The binder, a nanobody, covers a surface of the copper chaperone CopZ from Dyadobacter that takes in part of a helix, a neighbouring strand and several loops.

Target sequence: MQTQFQENKHVLVFKTNLHHRDMKKIEPVLNAETKIIRWNVDLTDIDNVLRIESNVPHTDHVIQILNSEGFICEELID

Starting nanobody: QVQLQESGGGLVQAGGSLRLSCAASGSTSGINVMGWYRQAPGKEREFVAGINSGGGTSYADSVKGRFTISRDNDTVYLQMNSLKPEDTAVYYCAAKEYIGSGTGDPIIYWGQGTQVTVSS

The predicted pose of the binder on its target:
């Protein structure tokens, strides 16, 4: 029986220049990130969209992570 | 399967301290991140602190400087100092395990929760 919880989470969405071959590089870094609840990358999207469910609303940390690995990462603003 | 057992909750006066523990058991070698969340009555569950296997930590702004997360093998601790009535909540231990390559969609394990009550 699952307990129903209300969660305070934030959805962050980014344009990137990721390719399929880059997944092995970014996976361990994103999986170790304490602020990230879950993530996925849509490489079928022209923007190679990275979607993050985050414990915090700030985007700078995600951008710094990808930039430090050599990737472009820009917030997709609604 | 991973089981999480919290301990250390209780009643304390404002300005006091408590230390929470969370022991993980079972198939723990795949856990990437462990942490603490809290939920006060009528509020959403909120992140408190997290720690990864490499020792990296993060904290919610409301607890920075007062709370310290630490780890000893599969047991995670939350040292809570300078407690305020606003810290009153059920505190939950959580653990994340990523089981599929390239998925980014972890299994999240939750403890049963331990009550922390800070009286003025």
């Amino acid at each position: 029986m699952q307990t129903q919880f209300q969660e305070n989470k934030h959805v962050l969405v980014f344009k990137t220049n990721l390719h399929h071959r880059d997944m092995k590089k970014i996976e361990p870094v994103l999986n170790a990130e304490t602020k990230i609840i879950r993530w996925n990358v849509d490489l079928t999207d022209i923007d190679n969209v990275l979607r993050i469910e985050s414990n915090v609303p700030h985007t700078d940390h995600v951008i710094q992570i990808l930039n430090s690995e050599g990737f472009i990462c820009e917030e997709l603003i609604d | 399967q991973v089981q999480l057992q919290e301990s250390g909750g209780g009643l304390v006066q404002a300005g006091g301290s408590l230390r929470l523990s969370c022991a993980a058991s079972g198939s723990t070698s795949g856990i990437n991140v462990m942490g603490w969340y809290r939920q006060a009555p009528g509020k959403e569950r909120e992140f408190v602190a997290g720690i990864n296997s490499g020792g990296g930590t993060s904290y919610a702004d409301s607890v920075k400087g007062r709370f310290t997360i630490s780890r000893d093998n599969d047991t995670v601790y939350l040292q809570m100092n300078s407690l305020k009535p606003e810290d009153t909540a059920v505190y939950y231990c959580a653990a994340k395990e990523y089981i599929g390559s390239g998925t980014g969609d972890p299994i999240i394990y939750w403890g049963q929760g331990t009550q922390v009550t800070v009286s003025s």

All structures and outcomes here are model predictions, and none has been tested in the laboratory. Residues are numbered sequentially along each chain, not by an antibody scheme. Swaps are always in the binder, whose antigen-binding loops are CDR1, CDR2 and CDR3, and target residues are marked as such. Each variant is built from the running best and compared with it, beginning with the starting nanobody.

## Variant 1

Problem: In CDR3, Y98 rests against target N31, S101 grazes target E27, and G104 forms a backbone-to-backbone hydrogen bond with target W39. Characterise the predicted binding outcome of Y98F+S101H+G104D.

Solution: Predicted binding is impaired, and no reliable pose emerges. A side chain at 104 may disturb the close backbone pairing, though any of the swaps could be responsible.

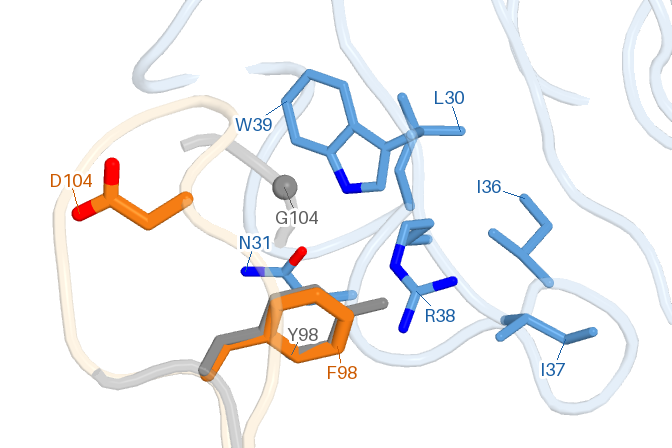
Y98F and G104D near target N31, R38 and W39, with old side chains in gray, new ones in orange and target residues in blue. Dashes in these pictures mark polar contacts in a single prediction; the text follows the consensus of the predictions, so the two can differ.

## Variant 2

Problem: CDR3 residue D105 forms a salt bridge with target R38, and P106 packs against the same arginine. Is the interaction likely to be reinforced by D105I+P106I?

Solution: No, it is likely to be badly undermined. The model cannot place the binder with confidence. Two adjacent branched side chains may reshape the loop, and a charge partner is gone too.

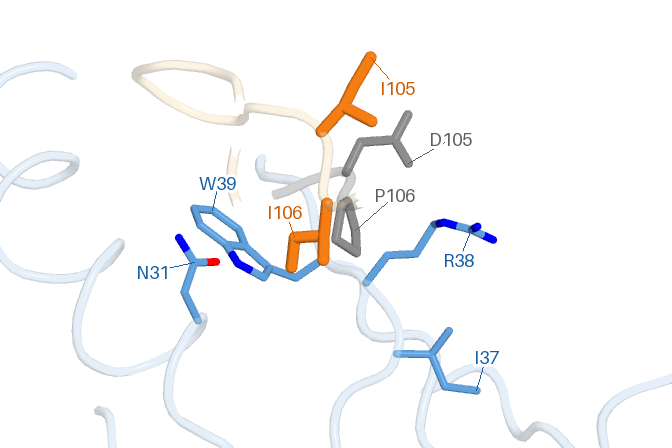
D105I and P106I beside target I37, R38 and W39.

## Variant 3

Problem: V33 in CDR1 lies against target A32 and T34, while P106 in CDR3 meets target R38. Is predicted binding lost with V33I+P106V?

Solution: No, predicted binding improves, and this becomes the running best. I33 packs only on target T34, and V106 still meets target R38. Binder N32 trades its packing on target N31 for a hydrogen bond to that residue's backbone, and binder K96 gains one to the backbone of target I37. Replacing the rigid proline may let CDR3 settle, though neither swap is tested alone. Binder D105 loses its salt bridge, which therefore seems dispensable.

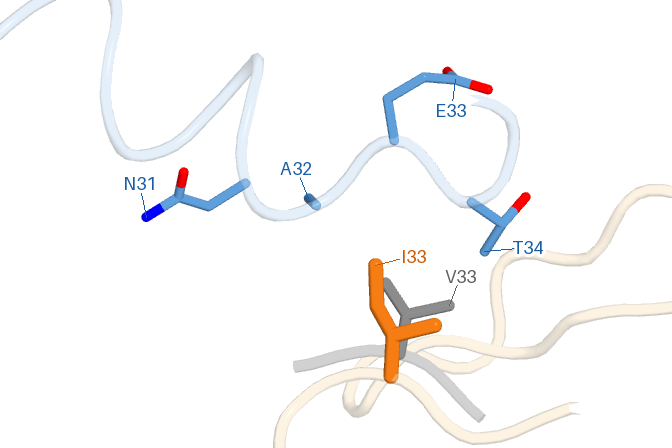
V33I beside target A32 and T34.

## Variant 4

Problem: In CDR3, Y98 now packs against target N31 and W39, and T103 brushes target W39. Would you keep the Y98L+T103S variant or drop it?

Solution: Either way; predicted binding hardly shifts, so the running best stands. L98 retains only target N31, and S103 lightly touches target E27, N31 and W39. The aromatic ring at 98 appears unnecessary here.

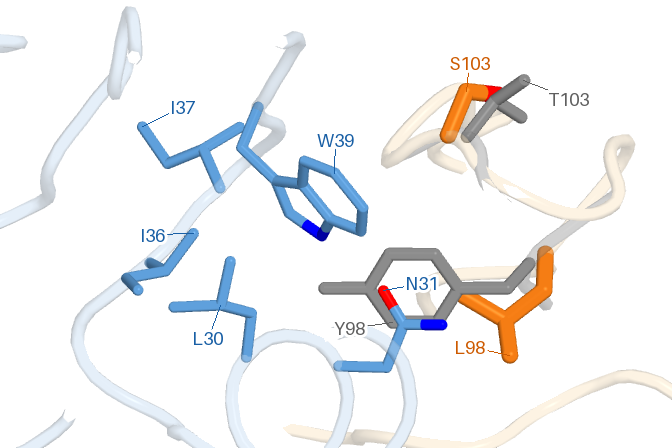
Y98L and T103S near target N31 and W39.

## Variant 5

Problem: Y98 and T103 still have those contacts, and I108, further along CDR3, only skims target I37 and R38. Which direction does predicted binding move with Y98L+T103S+I108R?

Solution: Sharply upward, and all three swaps enter the running best. L98 and S103 behave as before, while R108 forms a salt bridge with target E7 and packs on target I37. Only I108R separates this from variant 4, so it earns the credit. Arginine's long side chain can lie along a hydrophobic residue and still reach an acid, which apparently outweighs the nearby positive charges of target K9 and R38.

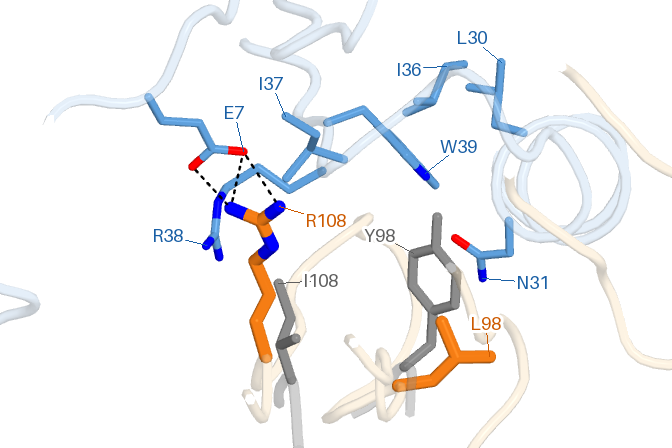
I108R and Y98L with target E7, N31, I37 and R38.

## Variant 6

Problem: I33 in CDR1 rests on target T34. In CDR3, S101 grazes target E27, and R108 engages target E7 and I37. Characterise the predicted binding outcome of I33L+S101L+R108T.

Solution: Predicted binding is severely impaired, with no trustworthy pose. Threonine is short and uncharged, so loss of the salt bridge is a likely cause, although the two leucines may contribute.

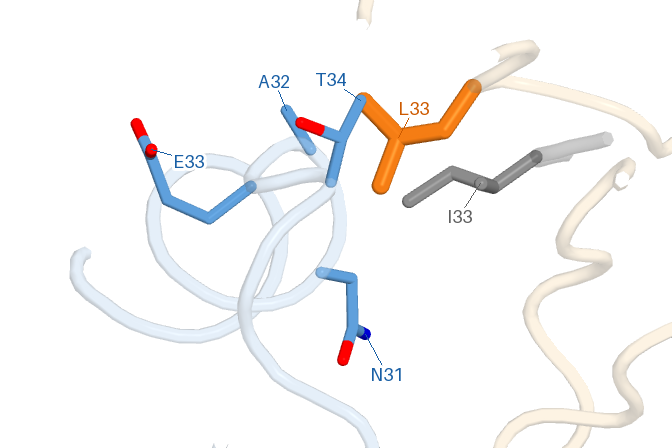
I33L near target A32 and T34.

## Variant 7

Problem: I33 in CDR1 contacts target T34, and L98 in CDR3 contacts target N31. Is the interaction likely to be reinforced by I33V+L98N?

Solution: Yes, likely reinforced, and this is the new running best. The restored V33 packs on both target A32 and T34, and N98 stays against target N31, while binder N32 loses its hydrogen bond there. Valine may fit more neatly, or asparagine may better suit a polar neighbour. The reversal also suggests that P106V drove the gain in variant 3.

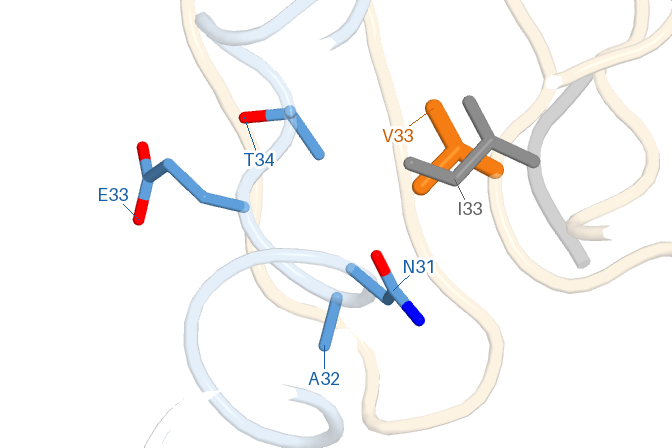
I33V next to target A32 and T34.

## Variant 8

Problem: In CDR3, V106 packs on target R38, while R108 pairs with target E7 and lies along target I37. Is predicted binding lost with V106I+R108A?

Solution: Yes, predicted binding declines steeply. I106 reaches target I37 as well as R38, but A108 makes no lasting contact. In the binder's framework, R45 replaces E44 in packing on target E7. The added packing probably cannot make up for the missing arginine.

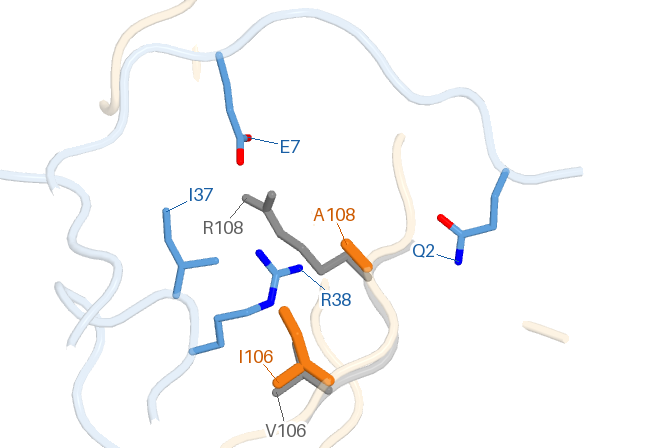
V106I and R108A with target E7, I37 and R38.

## Variant 9

Problem: S58 in CDR2 hydrogen-bonds to target T34 and packs on target K35. In CDR3, N98 meets target N31 and G100 grazes target E27. Would you keep the S58V+N98R+G100S variant or drop it?

Solution: Drop it; predicted binding suffers heavily. V58 packs on target T34 and K35 but has no hydroxyl for the hydrogen bond. R98 still meets target N31, and S100 has no steady partner. Binder N32 regains its bond to target N31, but binder K96 loses its bond to target I37, and binder V33 and N52 lose some packing. The weakened grip around target T34 is one plausible cause.

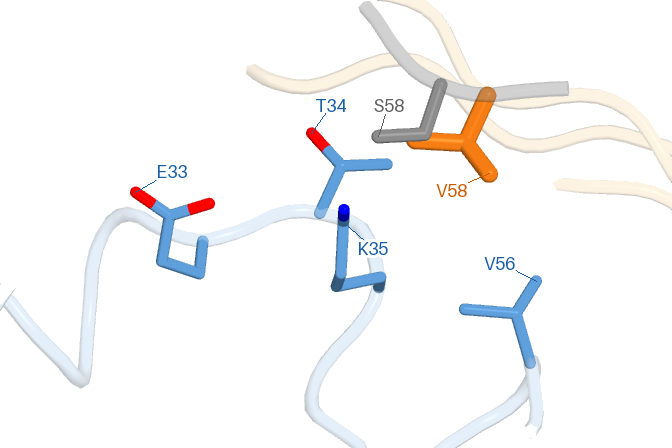
S58V beside target T34 and K35.

## Variant 10

Problem: G50 and I51 in CDR2 make only glancing contact with target T34, and V106 in CDR3 lies against target R38. Which direction does predicted binding move with G50H+I51Q+V106Y?

Solution: Far downward, and the pose becomes uncertain. Rings at 50 and 106 may crowd the interface, and position 51 usually faces a nanobody's core, where polar glutamine would fit poorly.

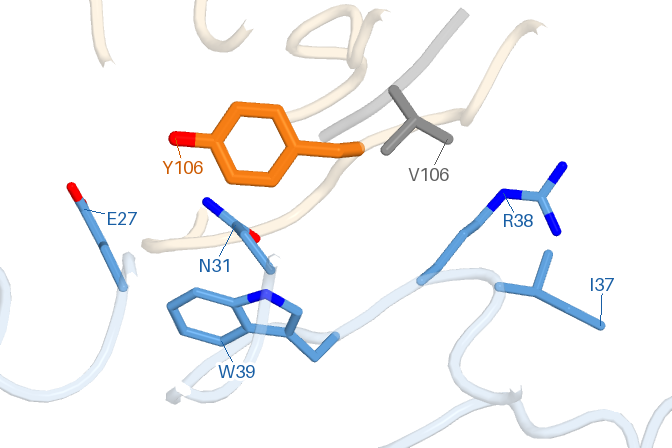
V106Y near target I37, R38 and W39.

## Variant 11

Problem: N52 in CDR2 hydrogen-bonds to the backbone of target A32 and packs on target T34. In CDR3, G100 brushes target E27, and G104 pairs with the backbone of target W39. Characterise the predicted binding outcome of N52F+G100P+G104V.

Solution: Predicted binding is greatly impaired, and no dependable pose is found. Phenylalanine cannot supply asparagine's hydrogen bond, and replacing two glycines may deny CDR3 the shape it needs.

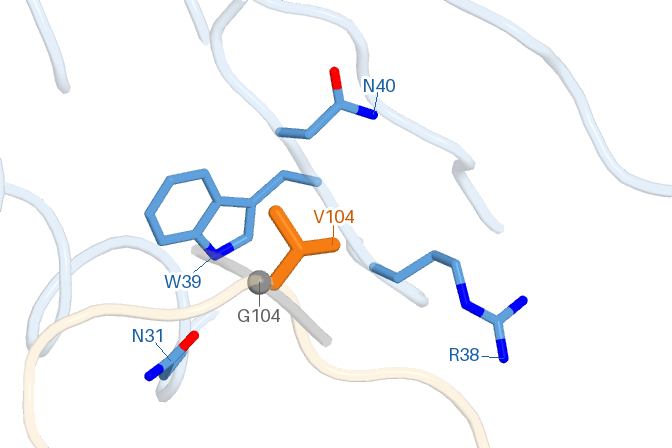
G104V near target R38, W39 and N40, with the variant laid onto the earlier design's pose.

## Variant 12

Problem: V33 in CDR1 sits against target A32 and T34, and N98 in CDR3 against target N31. Is the interaction likely to be reinforced by V33A+N98Y?

Solution: No, it is likely to be strongly undermined, and the binder's placement is unresolved. Tyrosine was accommodated at 98 in earlier designs, so suspicion falls more on alanine, which may be too small to maintain the packing.

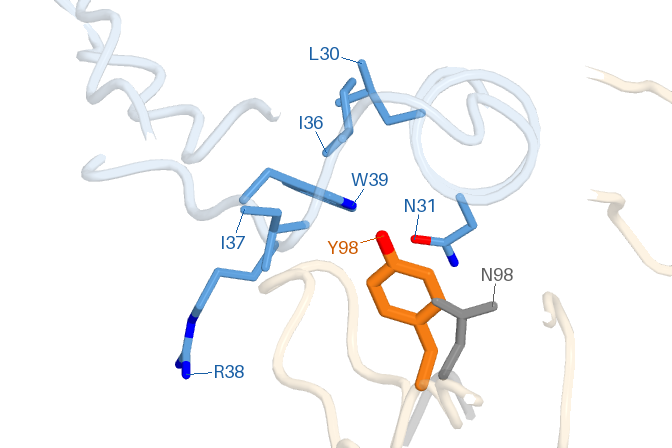
N98Y near target N31 and W39.

## Variant 13

Problem: In CDR3, G100 lightly touches target E27, and G104 bonds backbone to backbone with target W39. Is predicted binding lost with G100S+G104Q?

Solution: Yes, predicted binding declines. S100 finds no stable contact, and Q104 packs on target N40 but gives up the backbone bond. Binder K96 loses its bond to target I37, while it and binder N32 both bond to the backbone of target N31. The loop appears to shift away from its pairing with the strand.

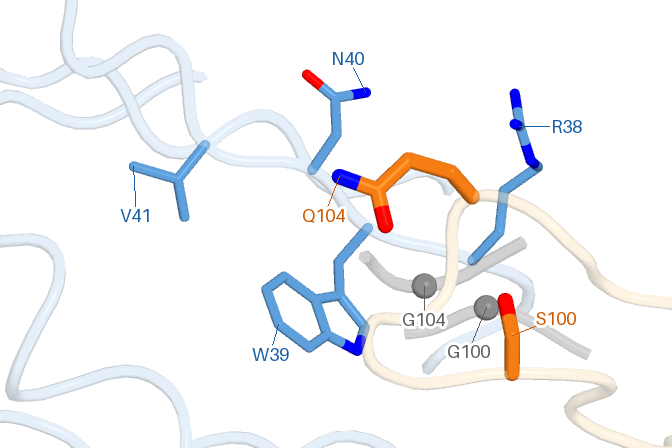
G100S+G104Q with target R38, W39 and N40, the old binder laid onto the new pose.

## Variant 14

Problem: N52 in CDR2 bonds to the backbone of target A32. In CDR3, the backbone of G102 bonds to target E27, and V106 packs on target R38. Would you keep the N52D+G102L+V106A variant or drop it?

Solution: Drop it; predicted binding falls a long way, with no convincing pose. Aspartate cannot donate asparagine's hydrogen bond, leucine may distort the loop, and alanine offers less packing. Any of these could matter.

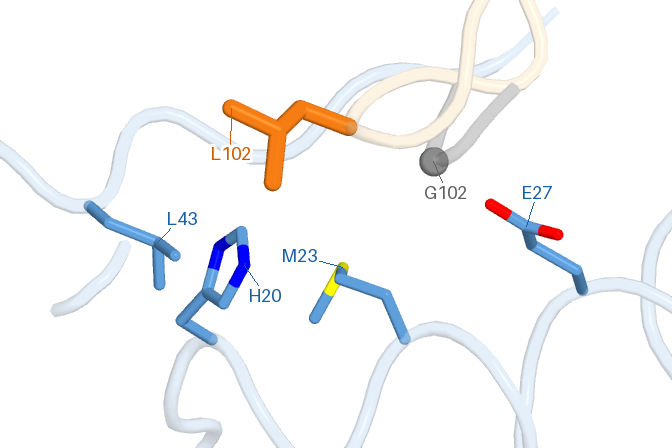
G102L near target M23 and E27.

## Variant 15

Problem: G56 in CDR2 skims target T34. In CDR3, N98 meets target N31, and R108 engages target E7 and I37. Which direction does predicted binding move with G56L+N98G+R108A?

Solution: Steeply downward, and the model settles on no clear pose. Removing R108 is again a likely cause, though the other swaps could also unsettle their loops.

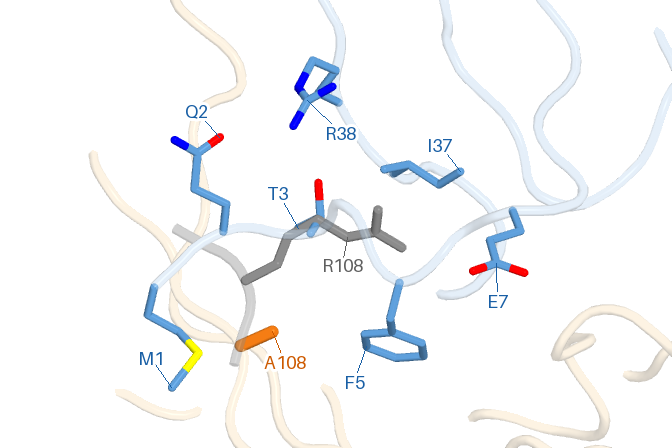
R108A with target E7, I37 and R38.

## Variant 16

Problem: N32 in CDR1 grazes target N31 and A32, and S103 in CDR3 grazes target E27, N31 and W39. Characterise the predicted binding outcome of N32V+S103I.

Solution: Predicted binding is impaired. Both new side chains touch the target only lightly, but their neighbours change. Binder G104 loses its bond to target W39, binder V106 leaves target R38, and binder K96 exchanges target I37 for N31 and E33. The bulkier I103 may push CDR3 off the strand.

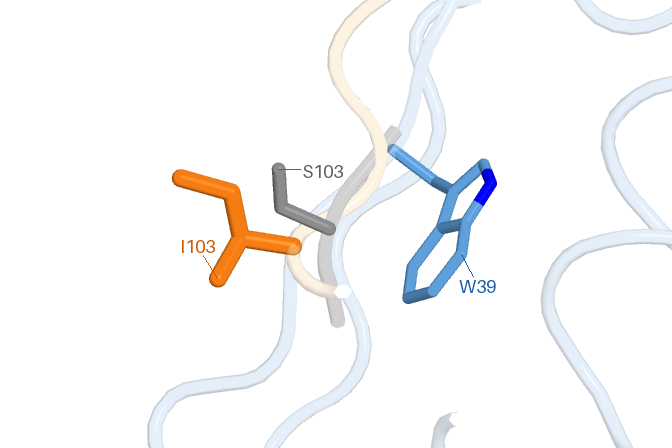
S103I beside target W39.

## Variant 17

Problem: G50 in CDR2 just reaches target T34, and S103 in CDR3 brushes target E27, N31 and W39. Is the interaction likely to be reinforced by G50D+S103A?

Solution: No, it is likely to be much weakened, and no pose is credible. S103A is a modest change, so a charged side chain squeezed in at 50 is the likelier explanation.

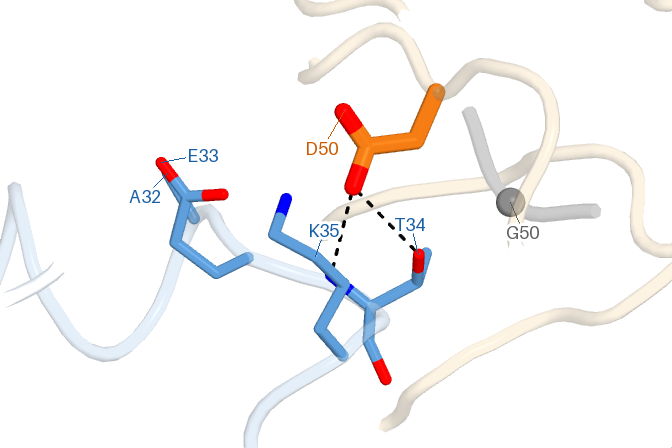
G50D near target E33, T34 and K35.

## Variant 18

Problem: G50 in CDR2 sits near target T34. In CDR3, N98 packs on target N31, and G104 pairs with the backbone of target W39. Is predicted binding lost with G50I+N98S+G104A?

Solution: Yes, predicted binding drops markedly, leaving the pose in doubt. Both glycine positions may lack room for a side chain, though neither is changed alone.

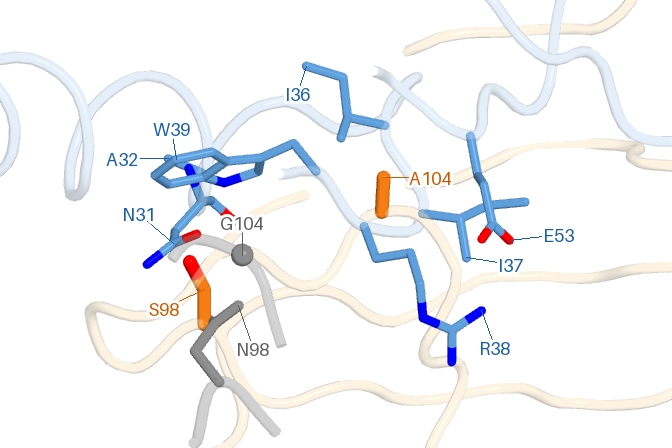
G104A and N98S near target N31 and W39, with the variant laid onto the earlier design's pose.

## Variant 19

Problem: V33 in CDR1 packs on target A32 and T34. In CDR3, V106 meets target R38, and R108 engages target E7 and I37. Would you keep the V33I+V106T+R108I variant or drop it?

Solution: Drop it; predicted binding suffers greatly. I33 retains both contacts, and T106 adds hydrogen bonds to target R38 and the backbone of target I37, a partner that binder K96 loses. I108 only skims target I37 and R38. The new bonds apparently do not compensate for the lost salt bridge.

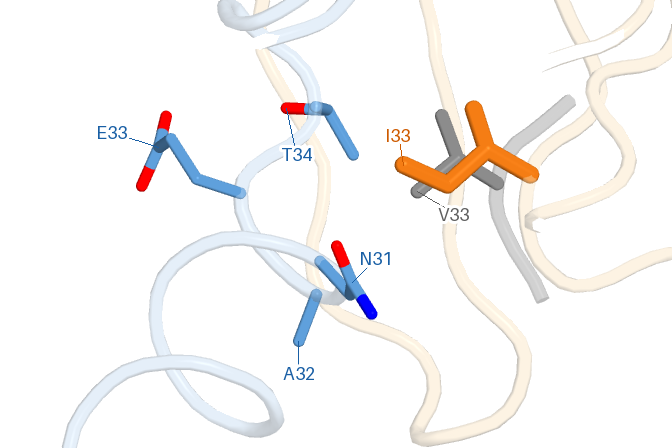
V33I with target N31, A32 and T34.

## What this target wants

The best design overall is variant 7, which carries Y98N+T103S+P106V+I108R relative to the start. It has a confidently modelled interface and is predicted to bind far better than the starting nanobody.

Final sequence: QVQLQESGGGLVQAGGSLRLSCAASGSTSGINVMGWYRQAPGKEREFVAGINSGGGTSYADSVKGRFTISRDNDTVYLQMNSLKPEDTAVYYCAAKENIGSGSGDVIRYWGQGTQVTVSS

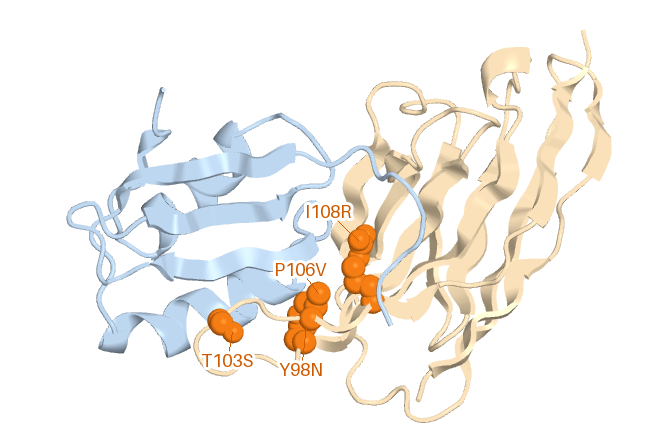
The final complex, with the target in pale blue, the binder in pale orange and side chains that differ from the start as orange spheres.

Above all, the predictions favor arginine at binder position 108, pairing with target E7 and lying along target I37. Every variant that removes it fares far worse, even when it adds contacts nearby.

Elsewhere in CDR3, they favor a loop that stays close to the target strand. K96 bonds to the backbone of target I36 and I37, G104 to that of target W39, and G102 to target E27. A medium-sized valine at 106 covers target R38, and small serine or threonine suits 103. Position 98, against target N31, accepts tyrosine, leucine or asparagine.

Around target A32 and T34, the predictions favor compact packing from binder V33 and hydrogen bonds from binder N52 and S58. The framework completes the interface, although no swap tests it: binder Y37 and F47 meet target N55, while binder E44, R45 and W110 cover the target loop from F5 to N8.

The predictions argue against replacing binder G50 or G104, adding bulk at 103, shrinking V33, or removing the hydrogen-bonding groups at 52 and 58. These cautions come from variants with several swaps, so they are less certain than the case for R108.